# Antibody Fv variants against a bacterial CENP-V/GFA domain-containing protein

Target, a bacterial CENP-V/GFA domain-containing protein: MLEGTCLCGSVRWNLSSIPTSATACSCTACRRYGTLWAYGWEGEEVTLSGQTTAFVRGDSLSFNFCPACGNVSHWRGLGTNEQGKRRVAVNLRLTEPGPIENVPIRHFDGLDSWESRPDDGKCVKDMWF

Starting Fv, numbered sequentially along each chain: VH: QVQLQESGPGLVKPSETLSLTCTVSGFSDYIFSLHWVRQAPGKGLEWLGVIDSFEAIDYNTPFTSRLTISVDTSKNQFSLKLSSVTAADTAVYYCARSPLDGDIHWGQGTLVTVSS VL: EIVLTQSPDFQSVTPKEKVTITCRASQSVIDDLHWYQQKPDQSPKLLIKHASTLLSGIPSRFSGSGSGTDFTLTINSLEAEDAATYYCQQNLNRKWTFGQGTKLEIK

A model of the two together, with the target as the first chain:
Amino acid sequence: MLEGTCLCGSVRWNLSSIPTSATACSCTACRRYGTLWAYGWEGEEVTLSGQTTAFVRGDSLSFNFCPACGNVSHWRGLGTNEQGKRRVAVNLRLTEPGPIENVPIRHFDGLDSWESRPDDGKCVKDMWF
Amino acid sequence: QVQLQESGPGLVKPSETLSLTCTVSGFSDYIFSLHWVRQAPGKGLEWLGVIDSFEAIDYNTPFTSRLTISVDTSKNQFSLKLSSVTAADTAVYYCARSPLDGDIHWGQGTLVTVSS
Amino acid sequence: EIVLTQSPDFQSVTPKEKVTITCRASQSVIDDLHWYQQKPDQSPKLLIKHASTLLSGIPSRFSGSGSGTDFTLTINSLEAEDAATYYCQQNLNRKWTFGQGTKLEIK
């Protein structure tokens, strides 16, 4: 069980287990937010609480931030799949670093190739600085 | 560069199922949404539905009982099936990709004629 | 469903004239309103995104304005190559809708 909270504490997420990777996306939105993502299905691996403001990007997902303190908490898919499940990703920056410091970084090229870059051996601890 | 190409039979008999594919070159795992749009001869553009990279699907309300949109990720292919067709389903069918960051791109379209 | 109503449906125009096409939405789409040009036997071509942002390579005589429910496409000095059908489109909630189209022809 891993918990993240926004700076003021009003927005929270819970992740059922330590993620096996942390995704750093280079797209224009993710680069500006500086986020590290862990993915899951809403109501399964991920539970979300507190009120957020949504910023819709394209027509697949919204970025969600705390209206009081501005932290980006998660992104949330705009629809559900055939099983009625909704995809979400939580911002790992909102959790304490200790439990995830050795989680590998997955570098995702969100600008050009839309592919993961080759693994460079970096972990979350290498990106805190 | 992502490129889209629609393909399928140009002629379908009434009451049968219209089947089309849209092939997206480059990659399939990072296509954020793929929309289907059609245009009957001399008429406007009609949105049919969407599937996204998370396999979330929405259909335009009039088509919910007849339309199936799906993806085969092993072939980078998106499929449309429209059952029980009539002459009113004669149209050019387009696929269009809406990325998370960037501009919407359209395929060239494929004409499907429903005729006895 | 968000209904987009364009005006006019058809216009016969003389080169160099200013042309104005309107699009009204049945409820606010904020600025998620886009304009397309379609010539015969071609796929739609995006001209303007988010009400007013002109795409690269589109001539500066095209412009867009509006927000909420009322939007306008303007061609400031019509050229013969601009004869086409124009559509507005919204994607506020991924369920796209299109205006019925405005056909421009040369007199």
């Amino acid at each position: 069980m891993l918990e993240g909270t926004c700076l003021c504490g009003s927005v929270r997420w819970n992740l059922s287990s330590i993620p096996t990777s942390a995704t750093a996306c280079s797209c224009t939105a993710c680069r500006r937010y500086g986020t590290l993502w862990a993915y899951g299905w809403e109501g399964e691996e991920v539970t979300l609480s507190g009120q957020t403001t949504a910023f819709v990007r394209g027509d697949s997902l919204s970025f969600n931030f705390c209206p009081a303190c501005g932290n980006v908490s998660h992104w949330r898919g705009l629809g559900t799949n055939e099983q009625g499940k909704r995809r979400v990703a939580v911002n790992l920056r909102l959790t304490e670093p200790g439990p995830i410091e050795n989680v590998p970084i997955r570098h995702f090229d969100g600008l050009d190739s839309w592919e993961s870059r080759p693994d460079d051996g970096k972990c979350v601890k290498d990106m805190w600085f | 560069q992502v490129q889209l190409q629609e393909s399928g039979p140009g002629l379908v008999k009434p009451s049968e199922t219209l089947s089309l594919t849209c092939t997206v070159s480059g990659f399939s795992d990072y296509i954020f949404s793929l929309h289907w749009v059609r245009q009957a001869p001399g008429k406007g553009l009609e949105w049919l539905g969407v599937i996204d990279s998370f396999e979330a699907i929405d259909y335009n309300t009039p088509f919910t009982s007849r339309l199936t949109i799906s993806v085969d990720t092993s072939k980078n292919q998106f499929s449309l099936k429209l059952s029980s067709v009539t002459a009113a389903d004669t149209a050019v069918y387009y696929c269009a990709r809406s990325p998370l960051d960037g501009d919407i791109h359209w395929g060239q379209g494929t004409l499907v004629t429903v005729s006895s | 469903e968000i209904v987009l109503t364009q005006s006019p449906d058809f216009q016969s125009v003389t080169p160099k004239e200013k042309v104005t096409i309107t699009c009204r939405a049945s409820q606010s789409v904020i600025d998620d309103l886009h304009w397309y040009q379609q010539k015969p036997d071609q796929s739609p071509k995006l001209l303007i995104k988010h009400a007013s942002t002109l795409l690269s390579g589109i001539p500066s005589r095209f412009s867009g304005s509006g927000s909420g429910t009322d939007f306008t496409l303007t061609i400031n000095s019509l050229e013969a190559e601009d004869a086409a059908t124009y559509y507005c489109q919204q994607n506020l909630n991924r369920k796209w809708t299109f205006g019925q189209g405005t056909k421009l022809e040369i007199k």

Every structure and change in binding described here was computed; none was measured.

## VH p.Phe32Ser and VH p.Asp101Tyr

VH Phe32 made a backbone hydrogen bond to target Ser60, while VH Asp101 hydrogen-bonded to target Thr28 and formed a salt bridge with Arg57. When both mutations were modeled, the complex was destabilized, and the start remained the running best. VH Ser32 only grazed target Ser60, and VH Tyr101 lay against target Thr28, Ala29 and Arg57. Packing probably could not replace the aspartate's polar bonds, though neither mutation was isolated.

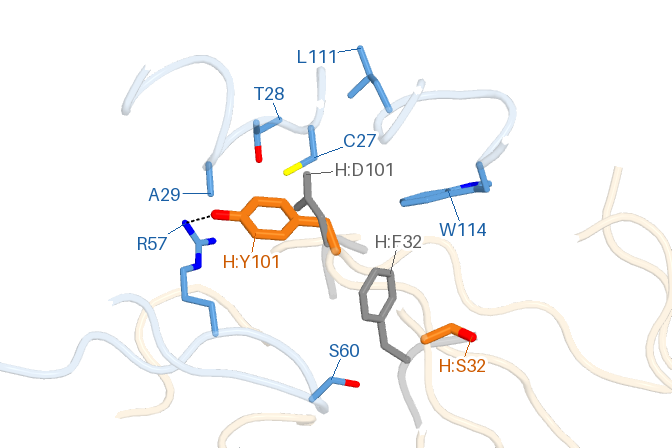
VH p.Asp101Tyr and p.Phe32Ser near target Thr28, Arg57 and Ser60, with old side chains gray, new ones orange and target residues blue. These views use one predicted model apiece and draw its polar contacts as dashes; the text counts only contacts that most of the models share.

## VH p.Ser33Leu and VH p.Asp101Phe

VH Ser33 hydrogen-bonded to target Asp59, and VH Asp101 held target Thr28 and Arg57. This pair was predicted to underperform the running best by a wide margin. The variant could not be placed reliably on the target, leaving its contacts unknown. Swapping two polar anchors for bulky hydrophobic groups may have disrupted the fit.

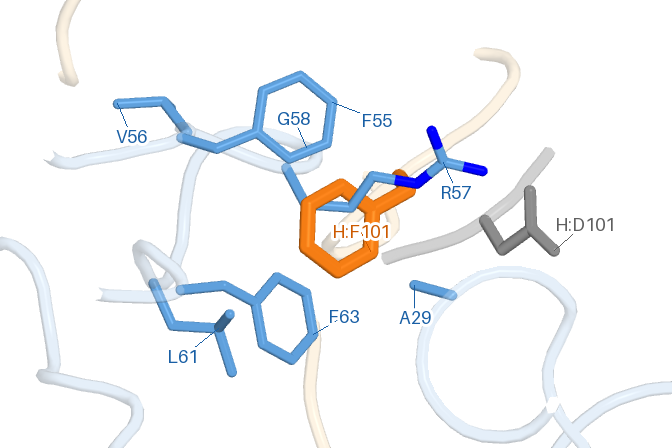
VH p.Asp101Phe, laid onto the earlier design's pose, near target Ala29 and Arg57.

## VH p.Phe32Glu and VL p.Asp32Ser

VH Phe32 had its backbone bond to target Ser60; VL Asp32 had no lasting contact. Against the running best, the variant won on predicted affinity, and both mutations were carried forward. VH Glu32 only brushed target Ser60 and VL Ser32 stayed unengaged, but VL His50 now met target Arg57, and VL Asn91 hydrogen-bonded to target Asp59. Removing a VL negative charge may have eased the approach to that aspartate, although either mutation could have been responsible.

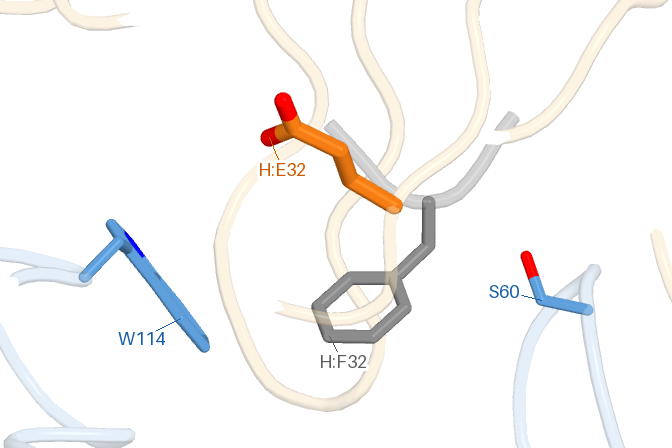
VH p.Phe32Glu beside target Ser60 and Trp114.

## VL p.Asn93Gly

VL Asn93, in CDR-L3, made no consistent target contact. My read of the prediction was a probable gain in affinity, and the mutation was kept. VL Gly93 formed a backbone-to-backbone hydrogen bond with target Gly58. Contacts also appeared with target Val56, Tyr39 and Trp114, while VL Arg94 stopped packing against target Asp59. Glycine's conformational freedom likely let the two loops meet.

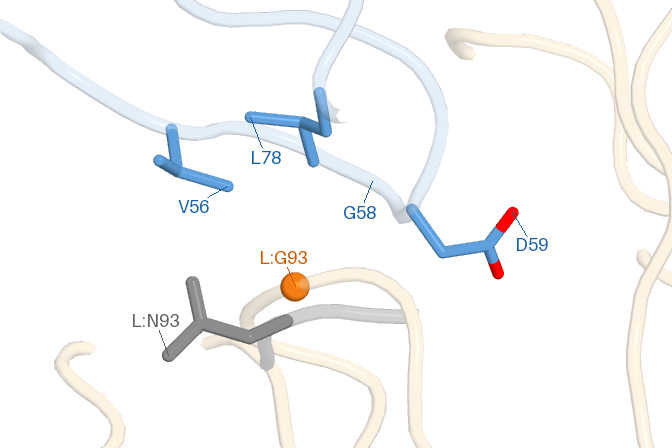
VL p.Asn93Gly beside target Val56, Gly58 and Asp59.

## VH p.Glu32Leu

In the running best, VH Glu32 now rested against target Trp114 and hydrogen-bonded to it. Modeling leucine there destabilized the complex, so glutamate stayed. VH Leu32 scarcely reached the tryptophan, and VH Ser28 also lost its bond to it. A hydrogen-bond acceptor apparently suited this spot better than a purely hydrophobic group.

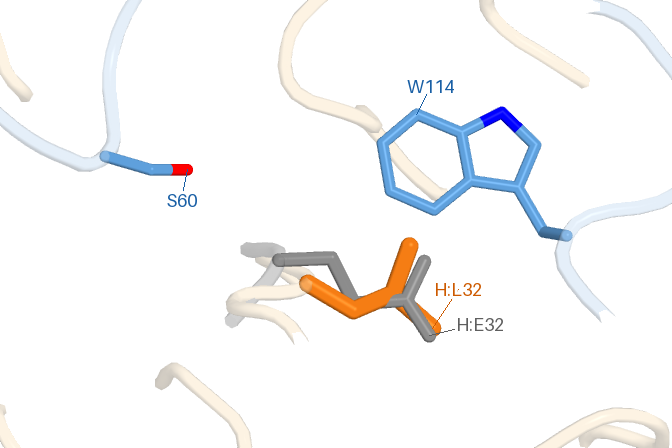
VH p.Glu32Leu beside target Ser60 and Trp114.

## VH p.Pro99Phe

VH Pro99, in CDR-H3, leaned on target Trp114. In predicted standing, the variant roughly matched the running best and was not adopted. VH Phe99 kept the contact, joined by VH Asp103 and His105, but VH Ser28 and Glu32 lost their hydrogen bonds to the tryptophan. Added packing and lost polar bonds seemed to cancel.

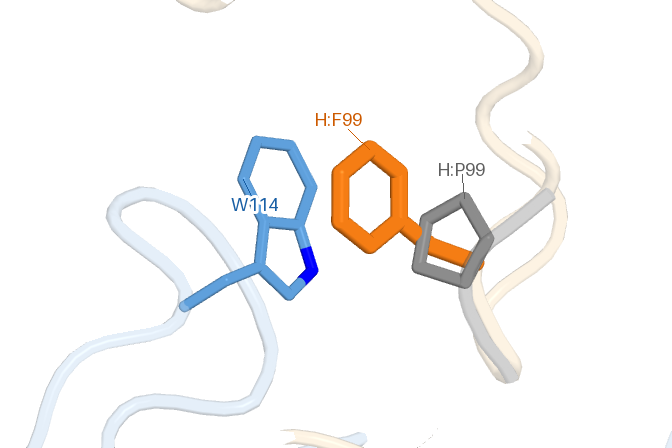
VH p.Pro99Phe beside target Trp114.

## VH p.Ile31Asn and VH p.Ser33Gly

In CDR-H1, VH Ile31 contacted target Ser60, Leu61 and Trp75, while VH Ser33 hydrogen-bonded to target Asp59 and Ser60. The variant lost to the running best on predicted affinity. VH Asn31 still met target Trp75 and made a backbone bond to Ser60, but left Leu61; VH Gly33 hardly touched target Asp59. Reduced hydrophobic contact, the missing hydroxyl or both could have explained the loss.

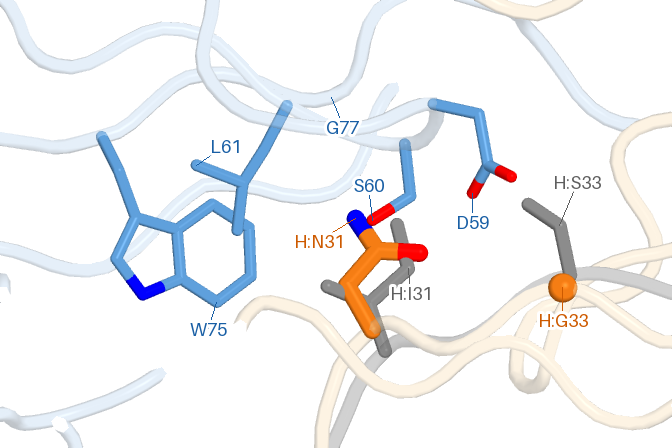
VH p.Ile31Asn and p.Ser33Gly near target Asp59, Ser60, Leu61 and Trp75.

## VL p.His50Asp and VL p.Asn91His

VL His50 lay against target Arg57, and VL Asn91 contacted target Gly58 and hydrogen-bonded to Asp59. I read the modeled result as a probable large loss in affinity, and the pair was dropped. Neither new residue held a target contact, so the aspartate gained no salt bridge with the arginine. Histidine may have been too bulky for the asparagine's place, but the two effects were not separated.

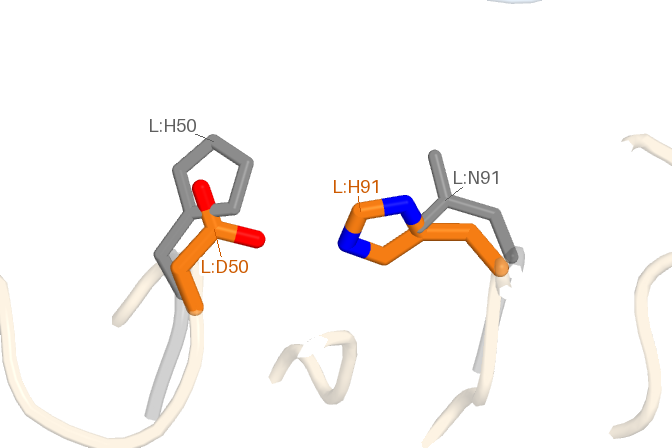
VL p.Asn91His and p.His50Asp, with the old binder laid onto the new pose and no target residue close enough to draw.

## VH p.Ala56Leu

VH Ala56, in CDR-H2, sat against target Gly79 and Thr80. When leucine was modeled, the complex was strongly destabilized, so alanine stayed. VH Leu56 touched only target Gly79, and VH Ser28 and Ser33 lost their bonds to target Trp114 and Ser60, respectively. The larger side chain probably pushed against the target loop and shifted the Fv.

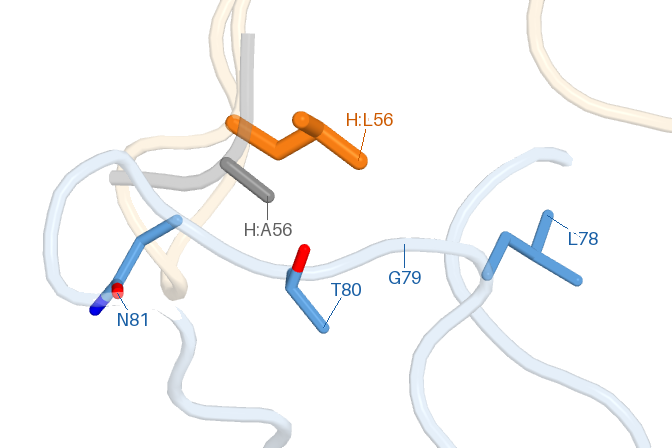
VH p.Ala56Leu beside target Gly79 and Thr80.

## VH p.Pro99Val

VH Pro99 still packed against target Trp114. This variant was predicted to outperform the running best and replaced it. VH Val99 kept that contact, VH Leu100 reached target Cys27, and VL Ser32 and His50 gained hydrogen bonds to target Gly58 and Arg57, respectively. VH Ser33 lost its bond to target Asp59. Valine may have relaxed proline's backbone constraint without bringing phenylalanine's bulk.

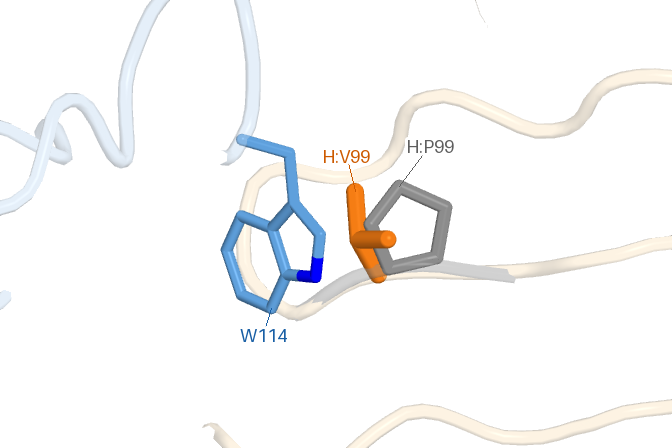
VH p.Pro99Val beside target Trp114.

## VH p.His35Asn and VH p.Asp101Thr

VH His35 hydrogen-bonded to target Asp59, and VH Asp101 engaged target Cys27, Thr28 and Arg57. Against the running best, the variant lost heavily on predicted affinity. VH Asn35 fell out of contact, while VH Thr101 lay against target Gly110, Leu111 and Trp114 instead. Losing the salt bridge together with hydrogen bonds at both sites was the likely cause.

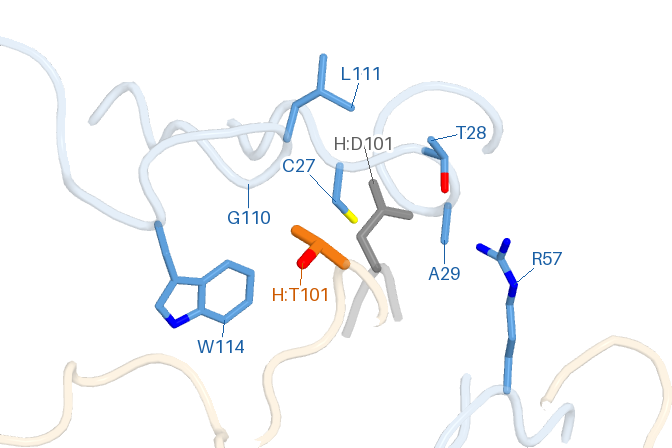
VH p.Asp101Thr with target Thr28, Arg57, Gly110, Leu111 and Trp114.

## VH p.Ser33Gly

VH Ser33 now hydrogen-bonded only to target Ser60. My read was probably no real difference in predicted affinity, and serine stayed. VH Gly33 merely skimmed target Asp59 and Ser60, and VH His35 lost its bond to that aspartate, so the contacts did not explain the tie. The result cast suspicion on VH p.Ile31Asn in the earlier pair, although the background had since changed.

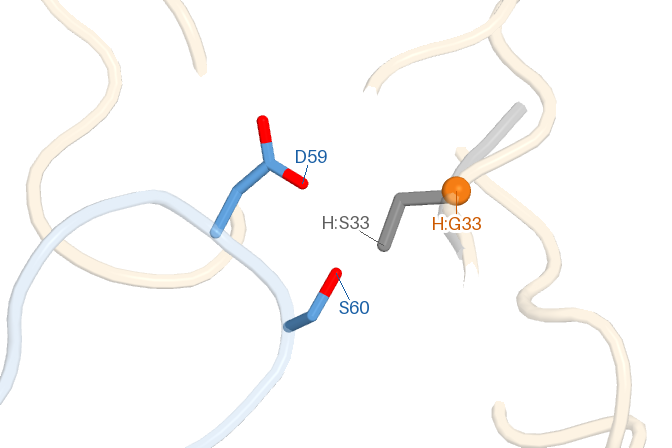
VH p.Ser33Gly beside target Asp59 and Ser60.

## VH p.Phe54Asp

VH Phe54, in CDR-H2, rested on target Trp41 and Arg87. With aspartate, the modeled complex was greatly destabilized, and phenylalanine was retained. VH Asp54 touched both residues but formed no salt bridge. This patch apparently preferred a broad aromatic face to a carboxylate, which is costly to strip of water.

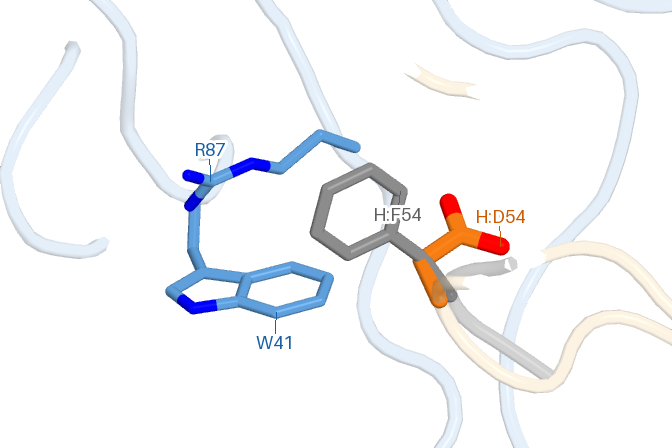
VH p.Phe54Asp beside target Trp41 and Arg87.

## VH p.Asp29Glu and VH p.Ala56Asp

VH Asp29 formed a salt bridge with target Arg106, and VH Ala56 contacted target Gly79 and Thr80. The pair's predicted standing was far below the running best. VH Glu29 kept the bridge, and VH Asp56 added hydrogen bonds to the backbone of target Gly79 and Thr80, so the local contacts did not explain the loss. Crowding at VH position 56 would fit the leucine result too, but remained an inference.

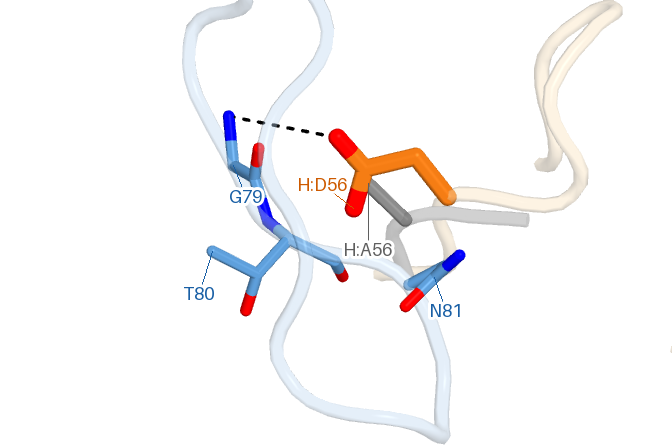
VH p.Ala56Asp beside target Gly79, Thr80 and Asn81.

## VH p.Glu55Lys

VH Glu55 made only glancing contact with target Thr80, Asn81 and Glu82. The variant tied with the running best on predicted affinity and was not carried forward. VH Lys55 was equally peripheral, which likely explained why reversing the charge mattered so little.

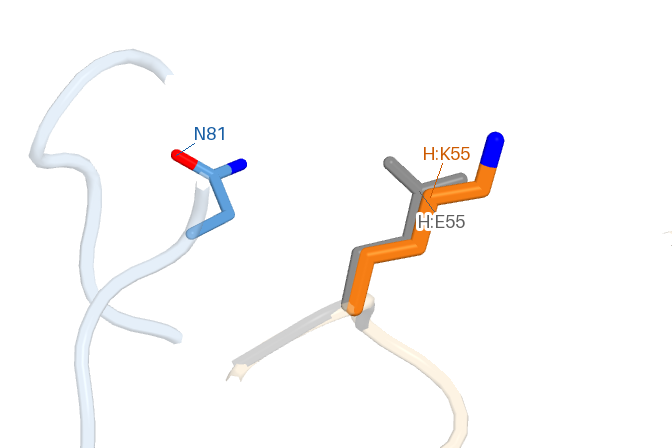
VH p.Glu55Lys beside target Asn81.

## The overall best design

The best design carried VH p.Phe32Glu and p.Pro99Val with VL p.Asp32Ser and p.Asn93Gly. It was predicted to bind far better than the start, with a confidently modeled interface.

Final Fv: VH: QVQLQESGPGLVKPSETLSLTCTVSGFSDYIESLHWVRQAPGKGLEWLGVIDSFEAIDYNTPFTSRLTISVDTSKNQFSLKLSSVTAADTAVYYCARSVLDGDIHWGQGTLVTVSS VL: EIVLTQSPDFQSVTPKEKVTITCRASQSVIDSLHWYQQKPDQSPKLLIKHASTLLSGIPSRFSGSGSGTDFTLTINSLEAEDAATYYCQQNLGRKWTFGQGTKLEIK

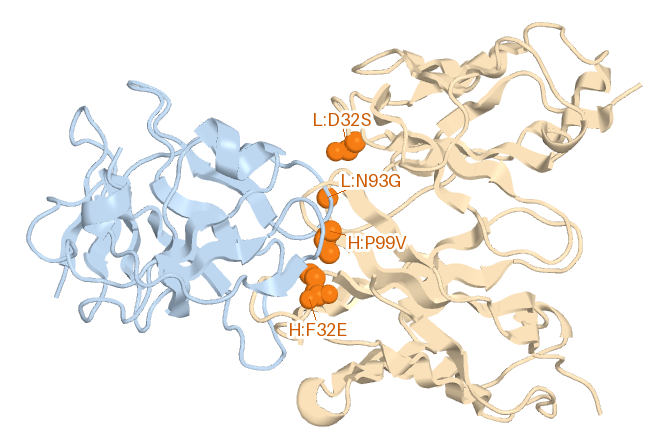
The whole final complex, with the target pale blue, the Fv pale orange and side chains that differ from the start as orange spheres.

## What this target wanted from a binder

The predictions favored polar partners for the target loop from Arg57 to Ser60. VH Asp101 and VL Asp31 supplied negative charge to target Arg57, while VH His35, VH Ser98, VL Asn91 and VL Trp96 hydrogen-bonded to target Asp59. Small residues, VL Gly93 and Ser32, met the backbone of target Gly58.

Around target Trp114, they favored hydrogen bonding from VH Glu32 and compact packing from VH Val99, alongside VH Tyr30 and Leu100. CDR-H2 did best with aromatic VH Phe54 against target Trp41 and Arg87, and small VH Ala56 against target Gly79 and Thr80. Either charge was tolerated at VH position 55.

The predictions argued against bulk at VH position 56, aspartate at VH position 54 and leucine at VH position 32. Replacing VH Asp101, VH His35, VL His50 or VL Asn91 also looked costly, though that evidence came only from paired mutations.